A proline flanked by glycines marks the loop on the bacterial ribonuclease VapC where a designed nanobody is modelled to sit, beside a helix bearing acidic and nonpolar side chains. Every structure and outcome here comes from computation rather than experiment.

Target sequence: MIVADASVVVDLLLGPGSEAGDTLAALLAHREVVCAPHLVDAEVGQALRRLAAMGDLSGTGATQMVRDLADVPILRYPHAGLLQRAFEFRANLSVYDGLYLALAEALEAPLLTGDAALSGVPGAKATVEVLATSS

Starting nanobody: QVQLVESGGGLVQAGGSLRLSCAASGFTLSLAVVYWYRQAPGKEREWVAAITPYRDKTRYADSVKGRFTISRDNAKNTVYLQMNSLKPEDTAVYYCNVKTIKTIRDKKTYWGQGTQVTVSA

Here is the predicted structure of the unmutated complex.
Amino acid sequence: MIVADASVVVDLLLGPGSEAGDTLAALLAHREVVCAPHLVDAEVGQALRRLAAMGDLSGTGATQMVRDLADVPILRYPHAGLLQRAFEFRANLSVYDGLYLALAEALEAPLLTGDAALSGVPGAKATVEVLATSS
Amino acid sequence: QVQLVESGGGLVQAGGSLRLSCAASGFTLSLAVVYWYRQAPGKEREWVAAITPYRDKTRYADSVKGRFTISRDNAKNTVYLQMNSLKPEDTAVYYCNVKTIKTIRDKKTYWGQGTQVTVSA
């Protein structure tokens, strides 16, 4: 069981070429349970929108990856039960990022992220694995 | 115990075709990301193509798009690189490389011995 953030999920959708995407692809092939807060869907959608706007991804490609996201076997969790703990990290993280860390703590599972800022957060009890991303 | 064996290289005239094979023993390629790299004399090794175990998604270097196709045969535990419309600039030693959860976490790289591709004008 692992928690993945949007940076790792975006790289999975982009295909092979990054440590983050390759790791998540290998985990899914081994039938690892991949977890995230529901927020992951909006954050992936926003990242794909940005890539398309910058010309790094065609509009058709971005639309297909939005559809592909629905087929990624992610176990999604609601935010309300995580919010109080996520807010405790506010000195170091946005509440958005804090939700991923709070979920990883609640599940006693490692958090996979491309963002080094999520590692070493004071008071956090989850293992954080920082993986290189394509961006 | 992990071994990768590249084969299928050779001498071919420009415009010709070759199919390279990457056969694995000691692990299952259907669970790994498989890369093809090439290295020309005096140049750095560059990636060429990759295939992911997630829905068999592929990616190609711009220099080979439309000419090269990577594929996987899980029954034979083998990955192929079909190279069409070959050019002299495709001349290199071709290597396959695999990435698994273990190799990524251990920072280990498993390379085969390479197979020479030579494209004459």
């Amino acid at each position: 069981m692992i928690v993945a953030d949007a940076s790792v999920v975006v790289d999975l959708l982009l295909g092979p070429g990054s440590e983050a995407g390759d790791t998540l692809a290998a985990l899914l092939a081994h039938r690892e349970v991949v977890c995230a807060p529901h927020l992951v869907d909006a954050e992936v959608g926003q990242a794909l929108r940005r890539l398309a706007a910058m010309g790094d991804l065609s509009g058709t490609g971005a639309t297909q990856m939005v559809r592909d996201l629905a087929d990624v076997p992610i176990l999604r969790y609601p935010h309300a039960g995580l919010l109080q703990r996520a807010f405790e990290f506010r000195a170091n993280l946005s509440v958005y990022d804090g939700l991923y860390l709070a979920l990883a703590e609640a599940l006693e599972a490692p958090l996979l992220t491309g963002d080094a800022a999520l590692s070493g957060v004071p008071g956090a009890k989850a293992t954080v694995e920082v993986l290189a991303t394509s961006s | 115990q992990v071994q990768l064996v590249e084969s299928g290289g050779g001498l071919v005239q420009a415009g010709g075709s070759l199919r390279l094979s990457c056969a694995a023993s000691g692990f299952t390629l259907s669970l790994a990301v498989v890369y093809w790299y090439r290295q020309a004399p005096g140049k750095e090794r560059e990636w060429v193509a990759a295939i992911t175990p997630y829905r068999d998604k592929t990616r190609y270097a711009d220099s080979v798009k439309g000419r090269f196709t990577i594929s996987r045969d899980n029954a034979k535990n083998t990955v192929y690189l079909q190279m069409n419309s070959l050019k002299p600039e495709d001349t290199a030693v071709y290597y396959c490389n695999v990435k698994t959860i273990k190799t990524i976490r251990d920072k280990k790289t498993y390379w085969g011995q390479g197979t020479q591709v030579t494209v004459s004008a």

Numbering is sequential along each chain, not by an antibody scheme. Initially, the binder's CDR2 covers target P16 and reaches D71, while CDR1 and CDR3 follow the target helix from E19 to H30. Changes are always in the binder, and each variant is compared with the reference, the best design so far.

For the binder carrying T52V+R55G+R105S, predicted association is strongly disfavored. In CDR2, V52 adds target A25 to its contact with P16, but glycine removes the salt bridge from R55 to target D71. Binder Y35 also loses its hydrogen bond to target G17. Position 105 has no steady contact either way, so these polar losses are the likelier cause.

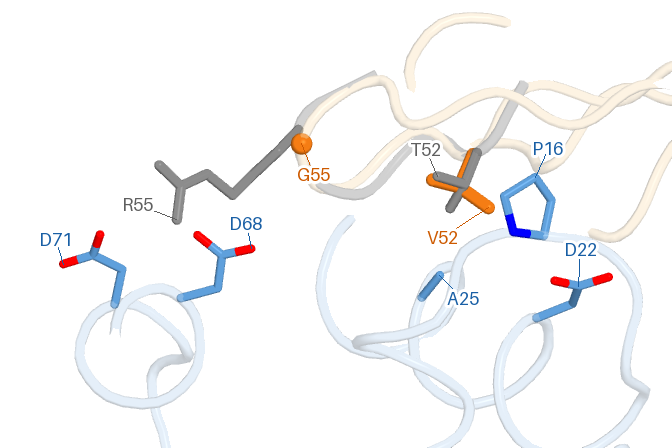
T52V and R55G near target P16, A25 and D71, with old side chains gray, new ones orange and target residues blue. Each close-up shows one of several predicted models, with close polar atoms joined by dashes; the text counts only contacts that most of the models share.

If the binder is edited by Y35H+T52V, it is predicted to bind more strongly. In CDR1, histidine keeps the hydrogen bond to target D22 but loses that to the G17 backbone. V52 lies against target P16, D22 and A25, where threonine met only P16. The broader packing may help, though neither change is isolated. This variant becomes the reference.

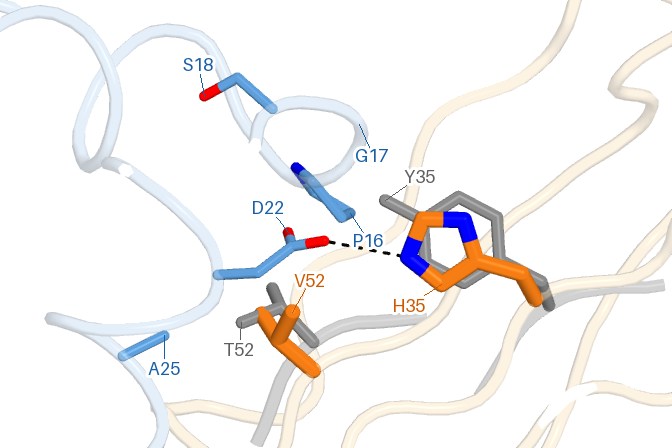
Y35H and T52V beside target P16, G17, D22 and A25.

L31A+I51V+I104V reads as a loss for predicted binding. Alanine at CDR1 position 31 keeps target H30 but no longer reaches A29. V51 still only grazes target P16, and V104 in CDR3 retains target L112 and E129. Each side chain shrinks, so reduced nonpolar burial is a plausible cost.

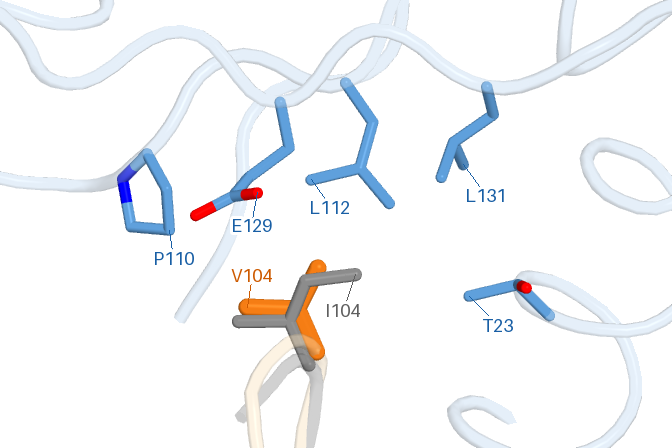
I104V with target L112 and E129.

What Y54E+R59H does to predicted binding is weaken it greatly. In the reference's CDR2, Y54 rests against target L12, A25 and L28, and R59 against P16. The variant cannot be placed reliably, so its contacts are unknown. A carboxylate would probably suit the tyrosine's nonpolar surroundings poorly.

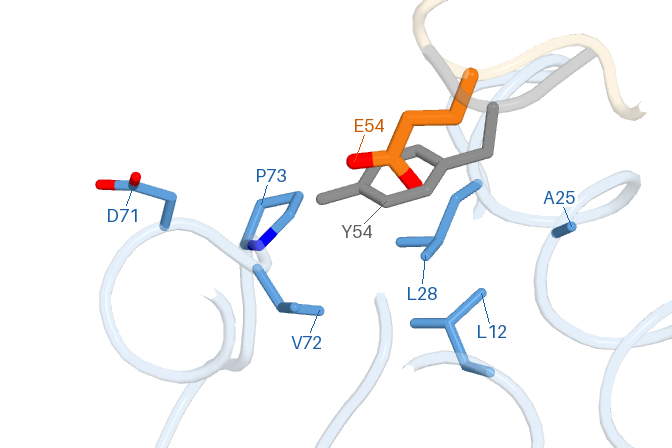
Y54E, laid onto the earlier design's pose, near target L12, A25 and L28.

With H35Y+D56G+K102E, modelled association is heavily disfavored relative to the reference. Y35 hydrogen-bonds to target D22 but lacks the histidine's contact with G17. E102 in CDR3 loses the lysine's contact with target H30, and position 56 makes no steady contact before or after. Added negative charge near an acidic target, or a looser CDR2, could be responsible.

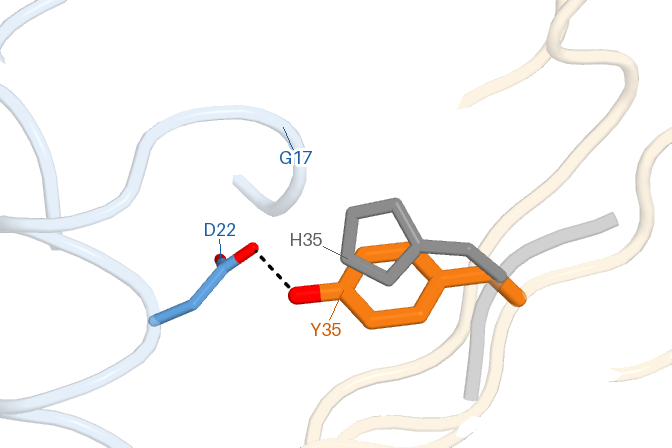
H35Y beside target G17 and D22.

Edited by H35Y+V52S+K102P+K108E, the binder is expected to hold the target more tightly. Y35 now hydrogen-bonds to both target D22 and the G17 backbone. S52 touches only target P16, P102 preserves the contact with H30, and position 108 stays off the interface. Binder K99 gains a salt bridge to target D22. Since H35Y appears in both a loss and a gain, its context evidently matters. All four changes pass into the reference.

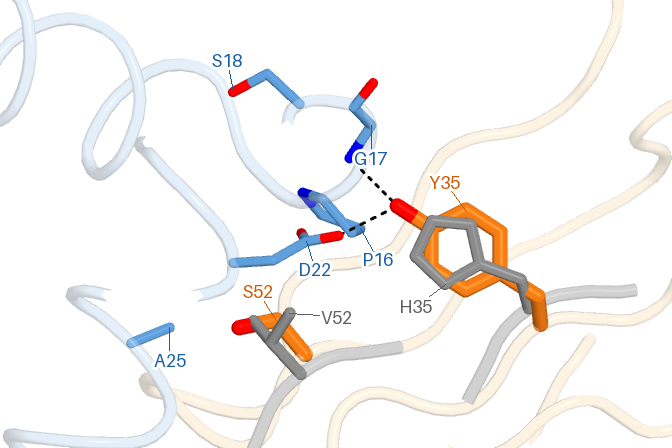
H35Y and V52S near target P16, G17, D22 and A25.

P53Y+K57W+K99N+P102Q amounts to a large predicted loss. In CDR2, Y53 adds a hydrogen bond to the target A26 backbone. W57 lies against target L12, L13 and D68, but gives up the lysine's hydrogen bond to the L13 backbone and salt bridge to D68. N99 loses the bridge to target D22, and Q102 scarcely reaches H30. The added aromatic surface apparently cannot repay these losses.

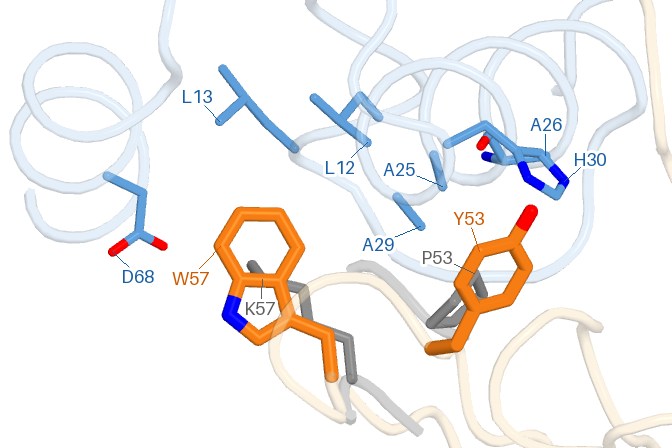
K57W and P53Y among target L12, L13, A26, A29 and D68.

The computed effect of V33N+Y35N+A50F+I51A is to weaken binding sharply. No dependable pose emerges. In the reference, binder V33 and Y35 meet target D22, while A50 touches P16 and I51 brushes it. Asparagine may be too short to replace the tyrosine, and phenylalanine may crowd the proline.

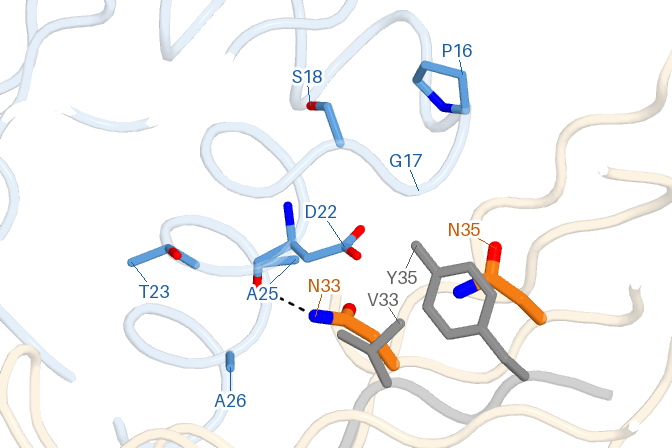
Y35N and V33N near target G17 and D22.

For L31S+Y35K+K57W, predicted association is disfavored. S31 keeps its neighbors and adds a hydrogen bond to target H30. K35 forms a salt bridge with target D22, but its position's bond to G17 disappears, as does binder K99's bridge to D22. W57 again forfeits the lysine's polar links to target L13 and D68. The new bridge thus seems only to replace an existing one.

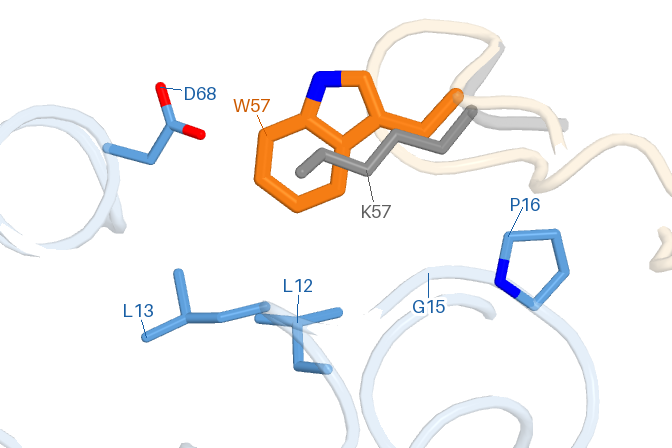
K57W beside target L13 and D68.

If given L31F+Y35E+S52G+T103S, the binder is predicted to bind less strongly. F31 meets the same target residues as leucine, A29 and H30. E35 loses both of the tyrosine's hydrogen bonds, G52 nearly leaves target P16, and S103 drops a marginal contact with L27. Repulsion between E35 and target D22 is a reasonable suspect.

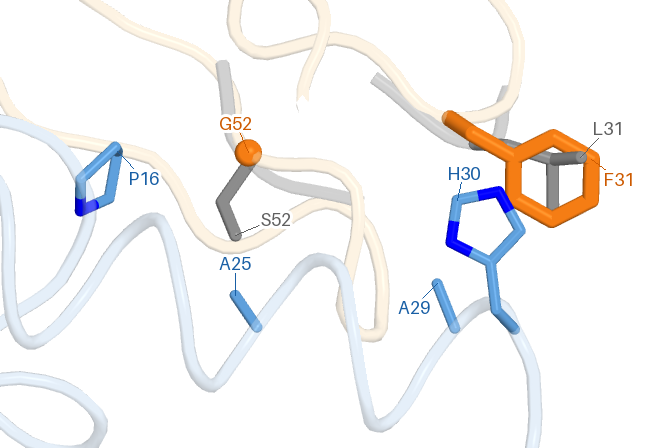
L31F and S52G near target P16, A29 and H30.

L31D+K57Y+R59T+I101F comes out as neutral for predicted binding. D31 hydrogen-bonds to target H30, while Y57 retains only target G15. T59 keeps the hydrogen bond to the target P16 backbone but not that to L14, and F101 in CDR3 exchanges target L27 for D22. Gains may offset losses, which suggests that K57 is replaceable in some settings. The reference stands.

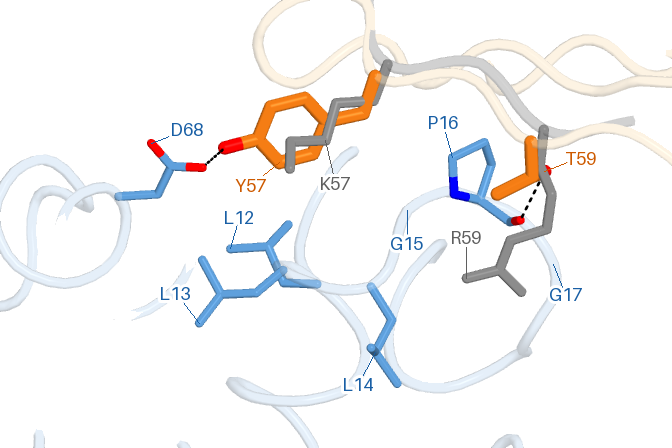
K57Y and R59T along target L14, G15 and P16.

What T100D+R105W+D106R does to modelled binding is strengthen it. All lie in CDR3. D100 hydrogen-bonds to target H30, where threonine had no steady partner. R105 merely skimmed target T127, whereas W105 spreads over P110, T127 and E129, a surface that plausibly suits a broad ring. Position 106 remains without steady contact. Credit cannot be divided, and the whole set enters the reference.

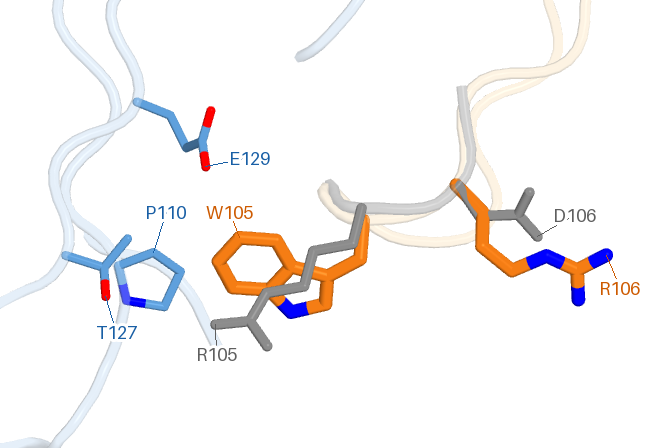
R105W and D106R near target P110, T127 and E129.

For the binder carrying L31D+Y35L+S52Y, predicted association is far less favorable. Its placement is too uncertain to assign contacts. Leucine cannot supply Y35's hydrogen bonds to target G17 and D22, and tyrosine may not fit where S52 meets target P16. L31D, at target A29 and H30, appeared in a neutral variant and is less suspect.

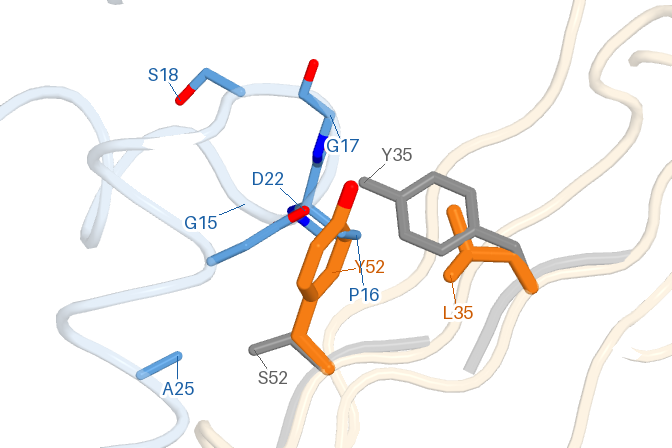
S52Y and Y35L, laid onto the earlier design's pose, near target P16, G17 and D22.

With P53Y+K57L, the binder is expected to bind much less strongly. Y53 trades target A25 for L28 while keeping A29, and binder Y54 also loses A25. L57 keeps target G15 but neither touches L13 nor bonds to its backbone. Replacing the rigid proline may reshape CDR2, although the lysine's loss could contribute too.

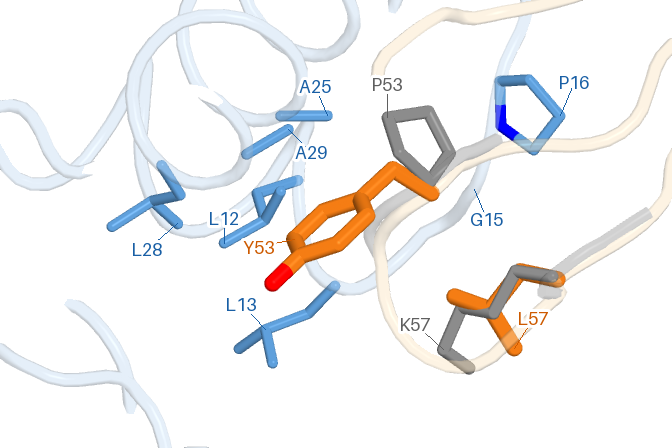
K57L and P53Y near target L13, G15, A25, L28 and A29.

A50L+K57I+I101P+I104T registers as a large loss for predicted binding. The variant has no trustworthy pose. Leucine may crowd target P16, and isoleucine cannot reproduce K57's side-chain hydrogen bonding at target L13. The CDR3 changes remove isoleucines that cover target T23, A26 and L27 (I101) and L112 and E129 (I104).

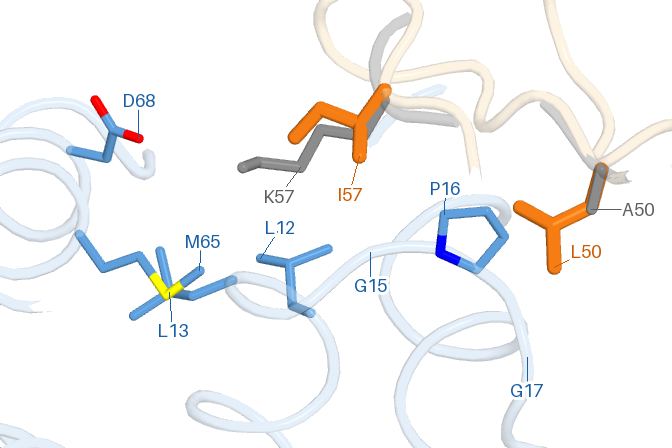
K57I and A50L, laid onto the earlier design's pose, near target L13, G15 and P16.

The best design is therefore the T100D+R105W+D106R variant, which differs from the start by T52S+T100D+K102P+R105W+D106R+K108E. Its modelled interface is confident, and its predicted binding is far better than the starting design's.

Final nanobody: QVQLVESGGGLVQAGGSLRLSCAASGFTLSLAVVYWYRQAPGKEREWVAAISPYRDKTRYADSVKGRFTISRDNAKNTVYLQMNSLKPEDTAVYYCNVKDIPTIWRKETYWGQGTQVTVSA

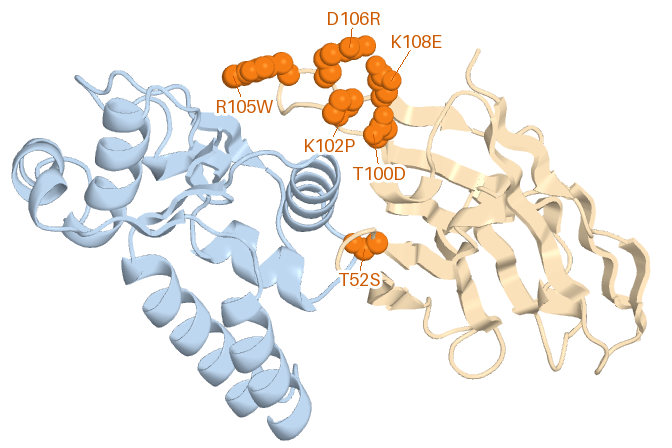
The final complex, with the target pale blue, the binder pale orange and side chains that differ from the start as orange spheres.

Because changes always came in groups, the preferences of this target are inferences. Around target P16, G17 and D22, the predictions favor compact side chains at binder positions 50 and 52 and a hydrogen-bonding ring, tyrosine or histidine, at 35. In CDR2 they favor proline at 53, tyrosine at 54 against the target's leucines, and arginine at 55 facing target D68 and D71. Binder K57 and R59 suit the exposed backbone from target L13 to P16, though tyrosine and threonine are tolerated together in one variant. In CDR3 they favor nonpolar cover from 101 and 104, tryptophan at 105 over target P110, T127 and E129, and aspartate at 100 and proline at 102 beside target H30. They count against bulk next to target P16, glutamate at binder position 35 or 54, tyrosine at 53, and giving up salt bridges without compensation.